The target is the transcription and mRNA export factor SUS1 from Tremellomycetes, possibly a single domain of it.

Target sequence: MSQTTTPDEATLNAIRQRLMETGDWERIQKLLRAHLEESGWVDDLKDLAKERARAQEMPNLEALVKEISENAAGMVNESVRRDVTVEIESVLDREVDQA

Starting nanobody, numbered sequentially along the chain: QVQLQESGGGLVQAGGSLRLSCAASGSTDGILLTGWYRQAPGKLRELVAAIFDDGSTEYADSVKGRFTISRDNAKNTVYLQMNSLKAEDTAVYYCNALRVTASGIFNYWGQGTQVTVSS

Here is the predicted structure of the unmutated complex.
């Protein structure tokens, strides 16, 4: 059984719940948000949103939100992905060792 | 969560003026744009005017030169000054805010305020 390739949804939910109980979930989310802001990710999303809103003849804000949201993950700086992944791995190593 | 509260609607004669207000409260950091939309009976909701966080503005062609959108950041309030009103401007006016943060992208609507322009 591969434990590292594609965890199922039940396993992911259990890990999330444990991280929420320990406070690690909130800490990781805060770390991610801080890195995203520092990298200019929020500003890049704002620029994309302005570009798309101005290009539309009759803008549909629900469609705009969906379009921006679909692009958001791909706009994450690679260094942010790496730094947050390292922290997630560190937290998961501690939680597995304690299990 | 952002709460938007519109005010300033009412009945006005053609050629008259009204000023709409949209006061934002709650988590207002990251508001990228605030806009006014309107919907007349039997018609689709349409953009009237929008103001972006950098102060730039957009207007529907039908209101250019007559309507002005502005913002008071100290009050978290966006205004729509409507001059030279026409019967065709009769609609429910809705305030909308698009908020972009590292935590998410959120779209908020007010309850609407009625503007009625009599001939």
């Amino acid at each position: 059984m591969s434990q590292t390739t594609t965890p199922d949804e039940a396993t992911l939910n259990a890990i999330r719940q444990r991280l929420m109980e320990t406070g690690d979930w909130e800490r990781i989310q805060k770390l991610l948000r801080a890195h995203l802001e520092e990298s200019g990710w929020v500003d890049d999303l704002k620029d994309l949103a302005k570009e798309r809103a101005r290009a539309q003849e009759m803008p549909n804000l629900e469609a705009l939100v969906k379009e921006i949201s679909e692009n958001a993950a791909g706009m994450v700086n690679e260094s942010v992905r790496r730094d947050v992944t390292v922290e997630i791995e560190s937290v998961l190593d501690r939680e597995v060792d304690q299990a | 969560q952002v709460q938007l509260q519109e005010s300033g609607g009412g009945l006005v004669q053609a050629g008259g003026s009204l000023r709409l207000s949209c006061a934002a409260s709650g988590s207002t950091d990251g508001i990228l744009l605030t806009g006014w939309y309107r919907q007349a009976p039997g018609k689709l909701r349409e953009l009237v005017a929008a103001i972006f966080d950098d102060g730039s503005t957009e207007y529907a062609d039908s209101v250019k030169g007559r309507f002005t959108i502005s913002r008071d950041n100290a009050k978290n309030t966006v205004y729509l000054q409507m001059n030279s009103l026409k019967a065709e401007d009769t609609a429910v006016y809705y305030c909308n805010a698009l908020r972009v943060t590292a935590s998410g992208i959120f779209n908020y609507w007010g309850q609407g305020t009625q503007v009625t322009v009599s001939s």

Every structure and outcome here is computed, and none has been confirmed by experiment.

## Design 1

Problem: The binder's CDR3 residue N107 rests against target V65. How does changing N to V at position 107 affect predicted binding?

Solution: Predicted binding is improved, and this design becomes the incumbent. V107 touches target L61 as well as V65, although binder I105 leaves target S69 and binder W109 loses its hydrogen bond to target E62. A nonpolar side chain probably suits this hydrophobic patch better than an amide.

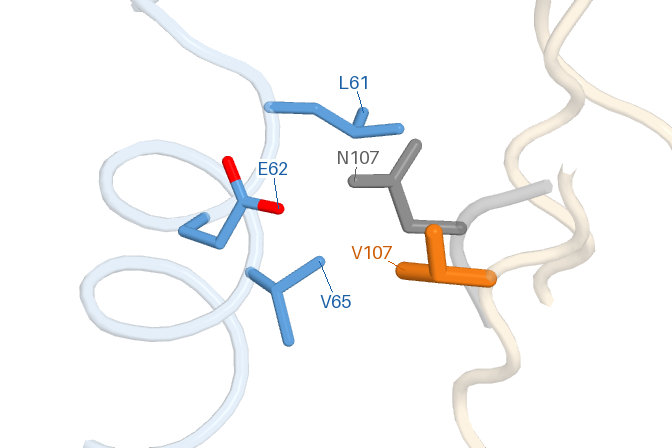
N to V at position 107 beside target L61, E62 and V65, with the old side chain gray, the new one orange and target residues blue. In every panel, a dashed line is a polar contact in that particular model; the text counts only contacts that most of the models share.

## Design 2

Problem: In the binder's CDR2, E58 grazes target R54 and Y59 has no steady contact. What follows from E to W at position 58 with Y to I at position 59?

Solution: Predicted binding is essentially unchanged, so the incumbent stays. W58 lies against target E57 and M58 and hydrogen-bonds to the E57 backbone, while I59 makes no lasting contact. Binder I105 regains target S69, but binder N96 leaves target L61, so gains and losses may cancel.

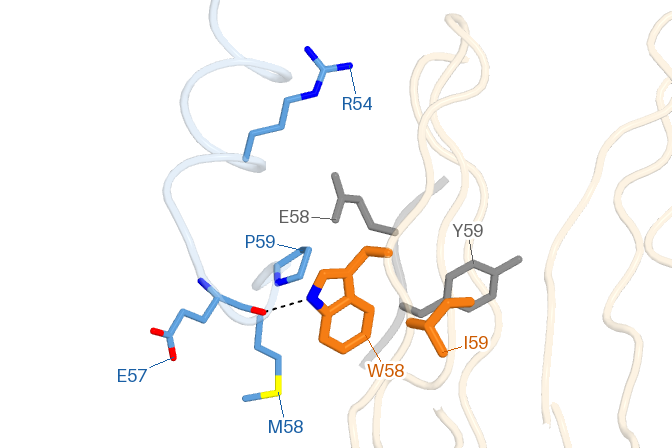
E to W at position 58 and Y to I at position 59, with target R54, E57, M58 and P59.

## Design 3

Problem: Binder E58 skims target R54, and L98 in CDR3 touches target L61. What happens with E to S at position 58 and L to F at position 98?

Solution: The incumbent remains, with predicted binding about the same. S58 has no steady partner, and F98 contacts target L64 and V65 instead of L61. The ring seems to trade one hydrophobic contact for another, and extra packing by binder L32, Y37 and F52 brings no net gain.

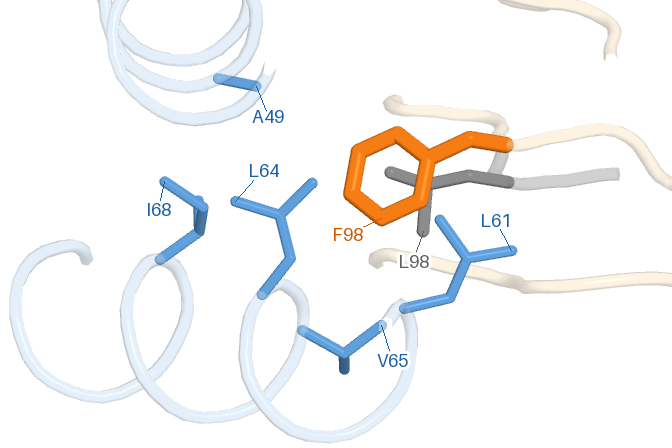
L to F at position 98, near target L61, L64 and V65.

## Design 4

Problem: T101 in the binder's CDR3 only brushes target W41 and V42. What is the effect of T to Q at position 101?

Solution: The change reduces predicted binding and is dropped. Q101 touches the same residues just as lightly, while binder S103 loses its hydrogen bond to target R33. The longer side chain may disturb the loop without adding anything.

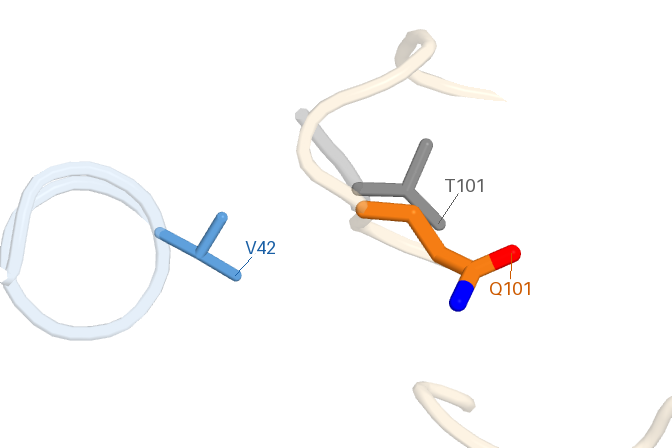
T to Q at position 101, beside target V42.

## Design 5

Problem: Binder D53 in CDR2 forms a salt bridge with target K50, and A102 in CDR3 sits against target R33 and E37. How do D to S at position 53 and A to L at position 102 fare?

Solution: Predicted binding is sharply reduced, and neither change is kept. The binder cannot be placed reliably, so its new contacts are unknown. Serine gives up the charge that pairs with lysine, and leucine may crowd the target helix; either could be responsible.

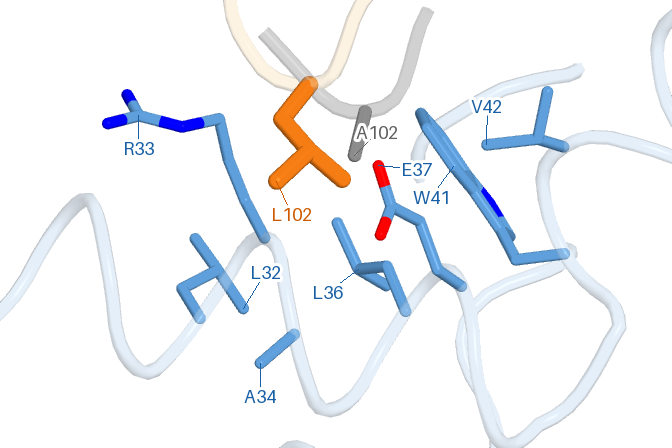
A to L at position 102, laid onto the incumbent's pose near target R33, L36, E37 and W41.

## Design 6

Problem: Binder D54 in CDR2 makes salt bridges with target K50 and R54, while T101 grazes target W41 and V42. What comes of D to Y at position 54 with T to I at position 101?

Solution: The pair greatly reduces predicted binding, and the incumbent stands. No trustworthy pose emerges. Removing an acid from this positive patch is a plausible cause, but a bulkier residue at binder position 101 may also contribute.

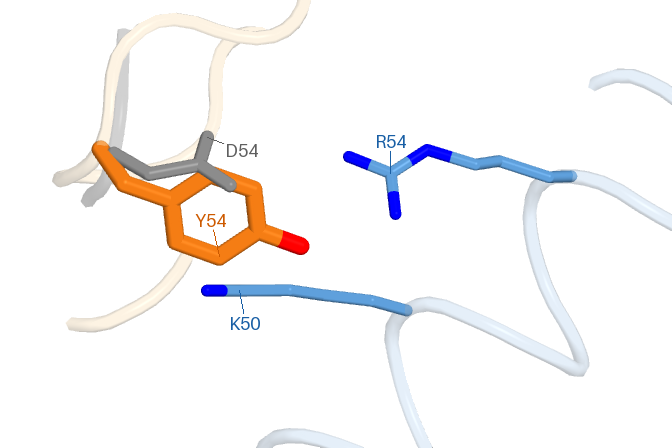
D to Y at position 54, laid onto the incumbent's pose beside target K50 and R54.

## Design 7

Problem: G30 in the binder's CDR1 makes slight contact with target K46. What does G to K at position 30 do?

Solution: Predicted binding is reduced, so glycine stays. K30 forms a salt bridge with target E37, and the contacts therefore do not explain the result. The loop may need glycine's flexibility, or a positive charge may be unwelcome near target K46.

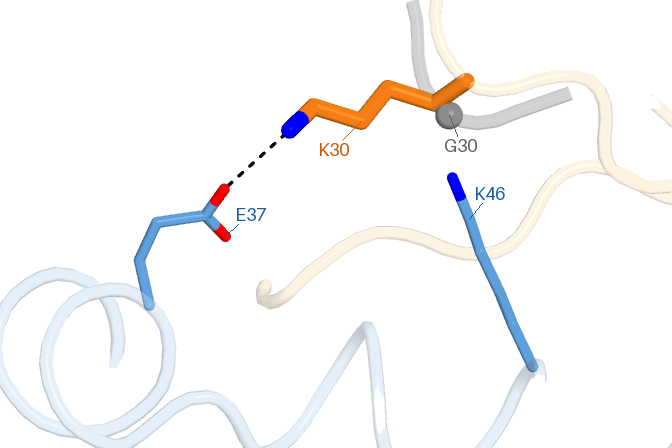
G to K at position 30, with target E37 and K46.

## Design 8

Problem: Binder T101 brushes target W41 and V42, and S103 in CDR3 touches and hydrogen-bonds to target R33. What results from T to S at position 101 and S to R at position 103?

Solution: Together they improve predicted binding and make a new incumbent. S101 remains a marginal contact, and R103 lies against target R33 despite their like charges. Binder L33 and A50 gain target M58, and binder F52 gains target R54. Binder D54 loses its salt bridge to target K50, and binder N96 and L98 ease off target L61. A shift across the interface may explain the gain, but neither change can be credited alone.

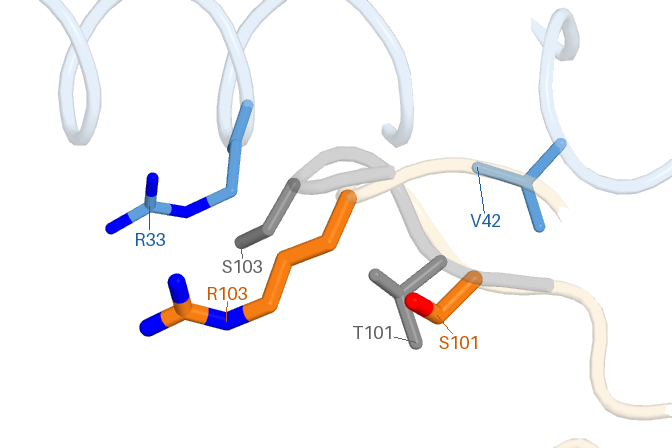
S to R at position 103 and T to S at position 101, with target R33 and V42.

## Design 9

Problem: Binder L32 in CDR1 contacts target K46, A49 and K50, and R103 rests on target R33. How does predicted binding respond to L to W at position 32 with R to W at position 103?

Solution: It is strongly reduced, and both changes are discarded. The complex has no dependable pose. Tryptophan may be too bulky for the helix face opposite binder position 32, though the other tryptophan could equally be at fault.

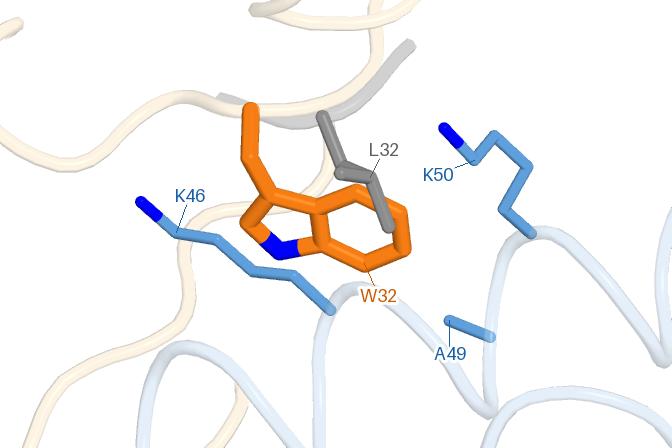
L to W at position 32, beside target K46, A49 and K50.

## Design 10

Problem: Binder F52 in CDR2 covers target K50, A53, R54 and M58, while L98 grazes target A49, L64 and V65. What happens with F to Y at position 52 and L to A at position 98?

Solution: Predicted binding is largely unchanged, and the incumbent holds. Y52 keeps the same partners except target M58, which binder L33 and A50 also leave, and A98 touches target L61. The retained ring probably preserves the main packing, and binder position 98 appears tolerant of size.

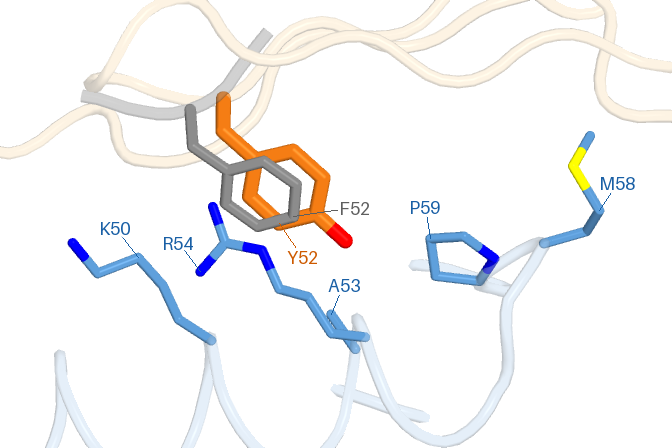
F to Y at position 52, with target K50, A53, R54 and M58.

## Design 11

Problem: Binder L32 lies against target K46, A49 and K50, and N96 in CDR3 skims target L61. What follows from L to S at position 32 with N to L at position 96?

Solution: Predicted binding is much reduced, leaving the incumbent in place. S32 keeps only target K46, while L96 settles against target L61. Binder D54 and E58 gain salt bridges, but packing on target M58 and binder W109's hydrogen bond are lost. Shrinking the hydrophobic side chain at position 32 is a likely cause, though it is not tested alone.

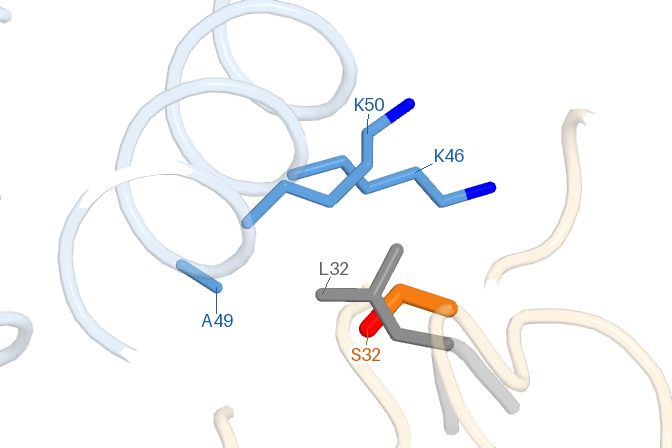
L to S at position 32, beside target K46, A49 and K50.

## Design 12

Problem: Binder A102 touches target R33 and E37. What is the effect of A to S at position 102?

Solution: The change leaves predicted binding effectively unchanged and is not adopted. S102 keeps target R33 but not E37, and binder V107 picks up target E62. Serine is close to alanine in size, which probably explains the tolerance.

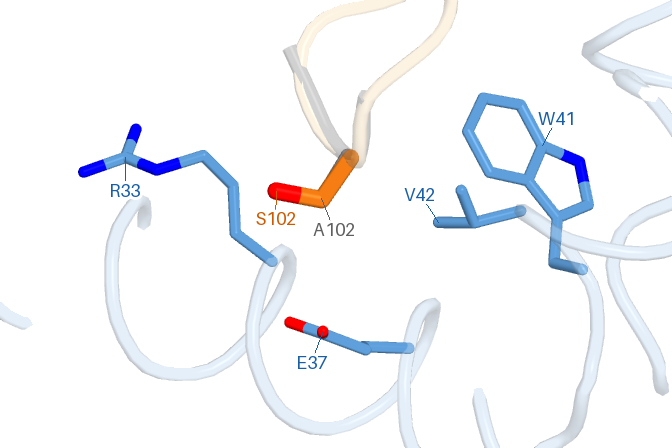
A to S at position 102, near target R33 and E37.

## Design 13

Problem: V100 in the binder's CDR3 sits against target L45 and K46. How does V to Q at position 100 fare?

Solution: This single change reduces predicted binding drastically, so valine stays. The binder's placement becomes uncertain. Glutamine is longer and polar, and probably cannot replace a compact hydrophobic group against target L45 and the hydrocarbon stem of K46.

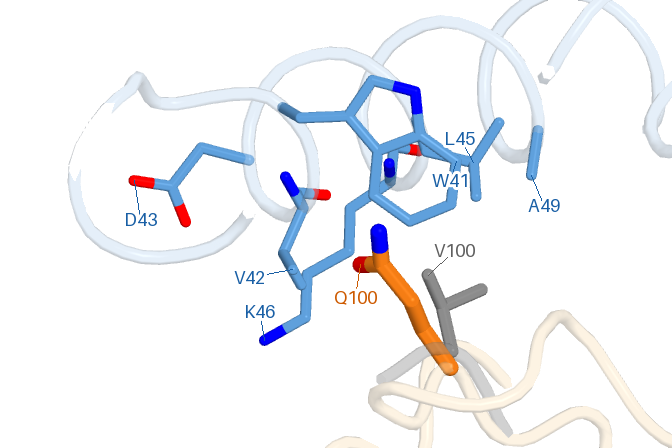
V to Q at position 100, laid onto the incumbent's pose near target V42, L45 and K46.

## Design 14

Problem: Binder D53 forms a salt bridge with target K50, and E58 lightly touches target R54. What comes of D to E at position 53 with E to K at position 58?

Solution: Predicted binding is improved, and both changes enter the incumbent. E53 keeps the salt bridge and also packs against target K50, while K58 hydrogen-bonds to the backbone of target A53, R54 and Q56. Lysine's amine plausibly caps the exposed carbonyls at the helix end. Either change may offset the packing lost by binder L33, A50 and F52.

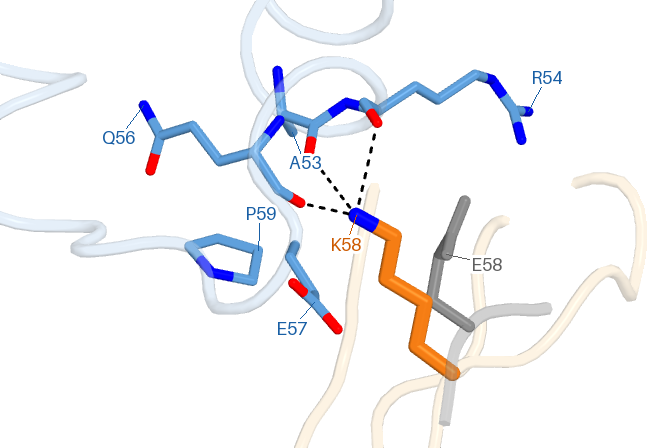
E to K at position 58, with target A53, R54, Q56 and E57.

## Design 15

Problem: Binder L32 contacts target K46 and K50, and I105 in CDR3 contacts target V65 and I68. What results from L to F at position 32 and I to L at position 105?

Solution: This design takes over as incumbent, with improved predicted binding. F32 and L105 each keep the old partners and add target A49, and binder Y37 gains target L61. Together they may fill the space around the small alanine more fully. Given the earlier tryptophan and serine variants, position 32 may prefer an intermediate hydrophobic size, though it never changes alone.

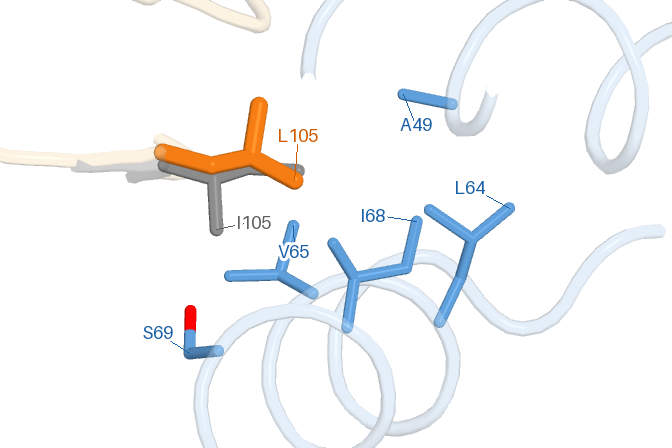
I to L at position 105, near target A49, V65 and I68.

## Design 16

Problem: Binder R103 rests on the like-charged target R33, and F106 in CDR3 brushes target V65. What do R to L at position 103 and F to V at position 106 do?

Solution: They reduce predicted binding, and the incumbent is retained. L103 still touches target R33, but V106 has no steady contact. Binder Y37 loses a hydrogen bond to the target P59 backbone, and binder F52 and E53 lose some packing. Any relief from charge repulsion seems outweighed, perhaps because F106 supports the loop.

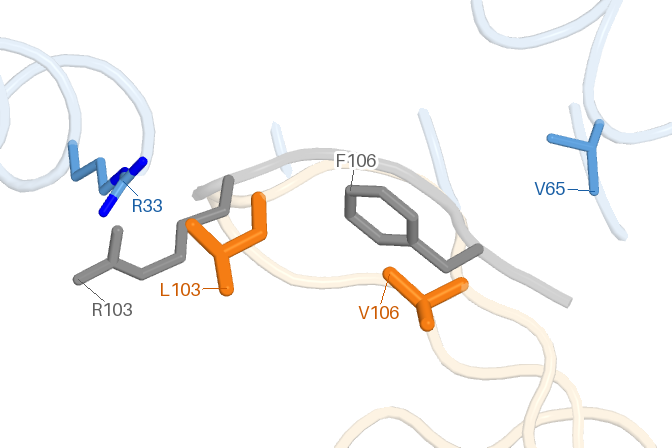
R to L at position 103 and F to V at position 106, with target R33 and V65.

## Design 17

Problem: Binder K58 touches target E57 and hydrogen-bonds to the backbone of target A53, R54 and Q56, while G104 in CDR3 grazes target W41 and L45. What happens with K to I at position 58 and G to V at position 104?

Solution: Predicted binding is severely reduced, and neither change survives. No reliable pose is found. Isoleucine cannot make lysine's hydrogen bonds, but earlier designs hold a pose without lysine there, so valine may be crowding or straining CDR3.

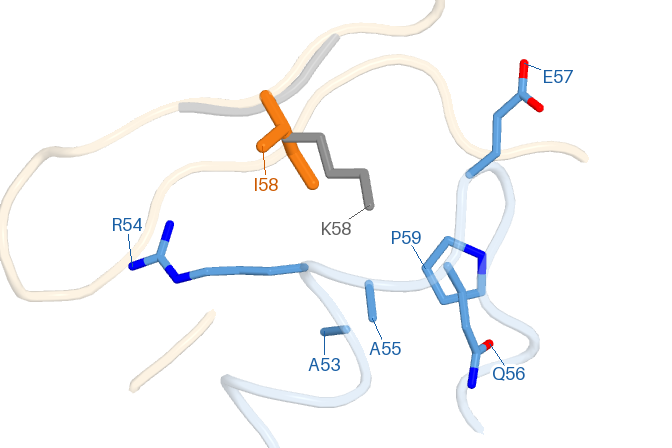
K to I at position 58, laid onto the incumbent's pose near target A53, R54, Q56 and E57.

## The final design

Design 15 is the best overall, with a confidently modelled interface and greatly improved predicted binding over the start. It carries F32, E53, K58, S101, R103, L105 and V107.

Final sequence: QVQLQESGGGLVQAGGSLRLSCAASGSTDGIFLTGWYRQAPGKLRELVAAIFEDGSTKYADSVKGRFTISRDNAKNTVYLQMNSLKAEDTAVYYCNALRVSARGLFVYWGQGTQVTVSS

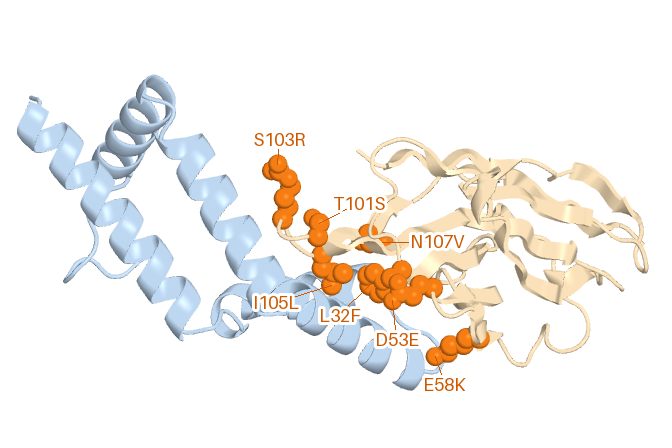
The final complex, with the target pale blue, the binder pale orange and side chains that differ from the start as orange spheres.

## What the target wants

The predictions favor hydrophobic packing on the target's helices: binder V100 against target V42, L45 and K46, F32 and L105 around target A49, and V107 on target L61 and V65. Only the valines are supported by single changes. An aromatic ring at binder position 52 covers target K50, A53 and R54, while framework residues Y37 and W109 flank target L61.

On the polar side, the predictions favor acids at binder positions 53 and 54 facing target K46, K50 and R54, and lysine at 58 for the backbone at the helix end. They also favor small residues at binder positions 101, 102 and 104, and accept arginine at 103 beside target R33.

The clearest things to avoid are glutamine at binder position 100 or 101 and lysine at 30. Paired changes also argue, less directly, against removing the CDR2 acids, placing serine or tryptophan at 32, or adding bulky hydrophobic groups at the tip of CDR3.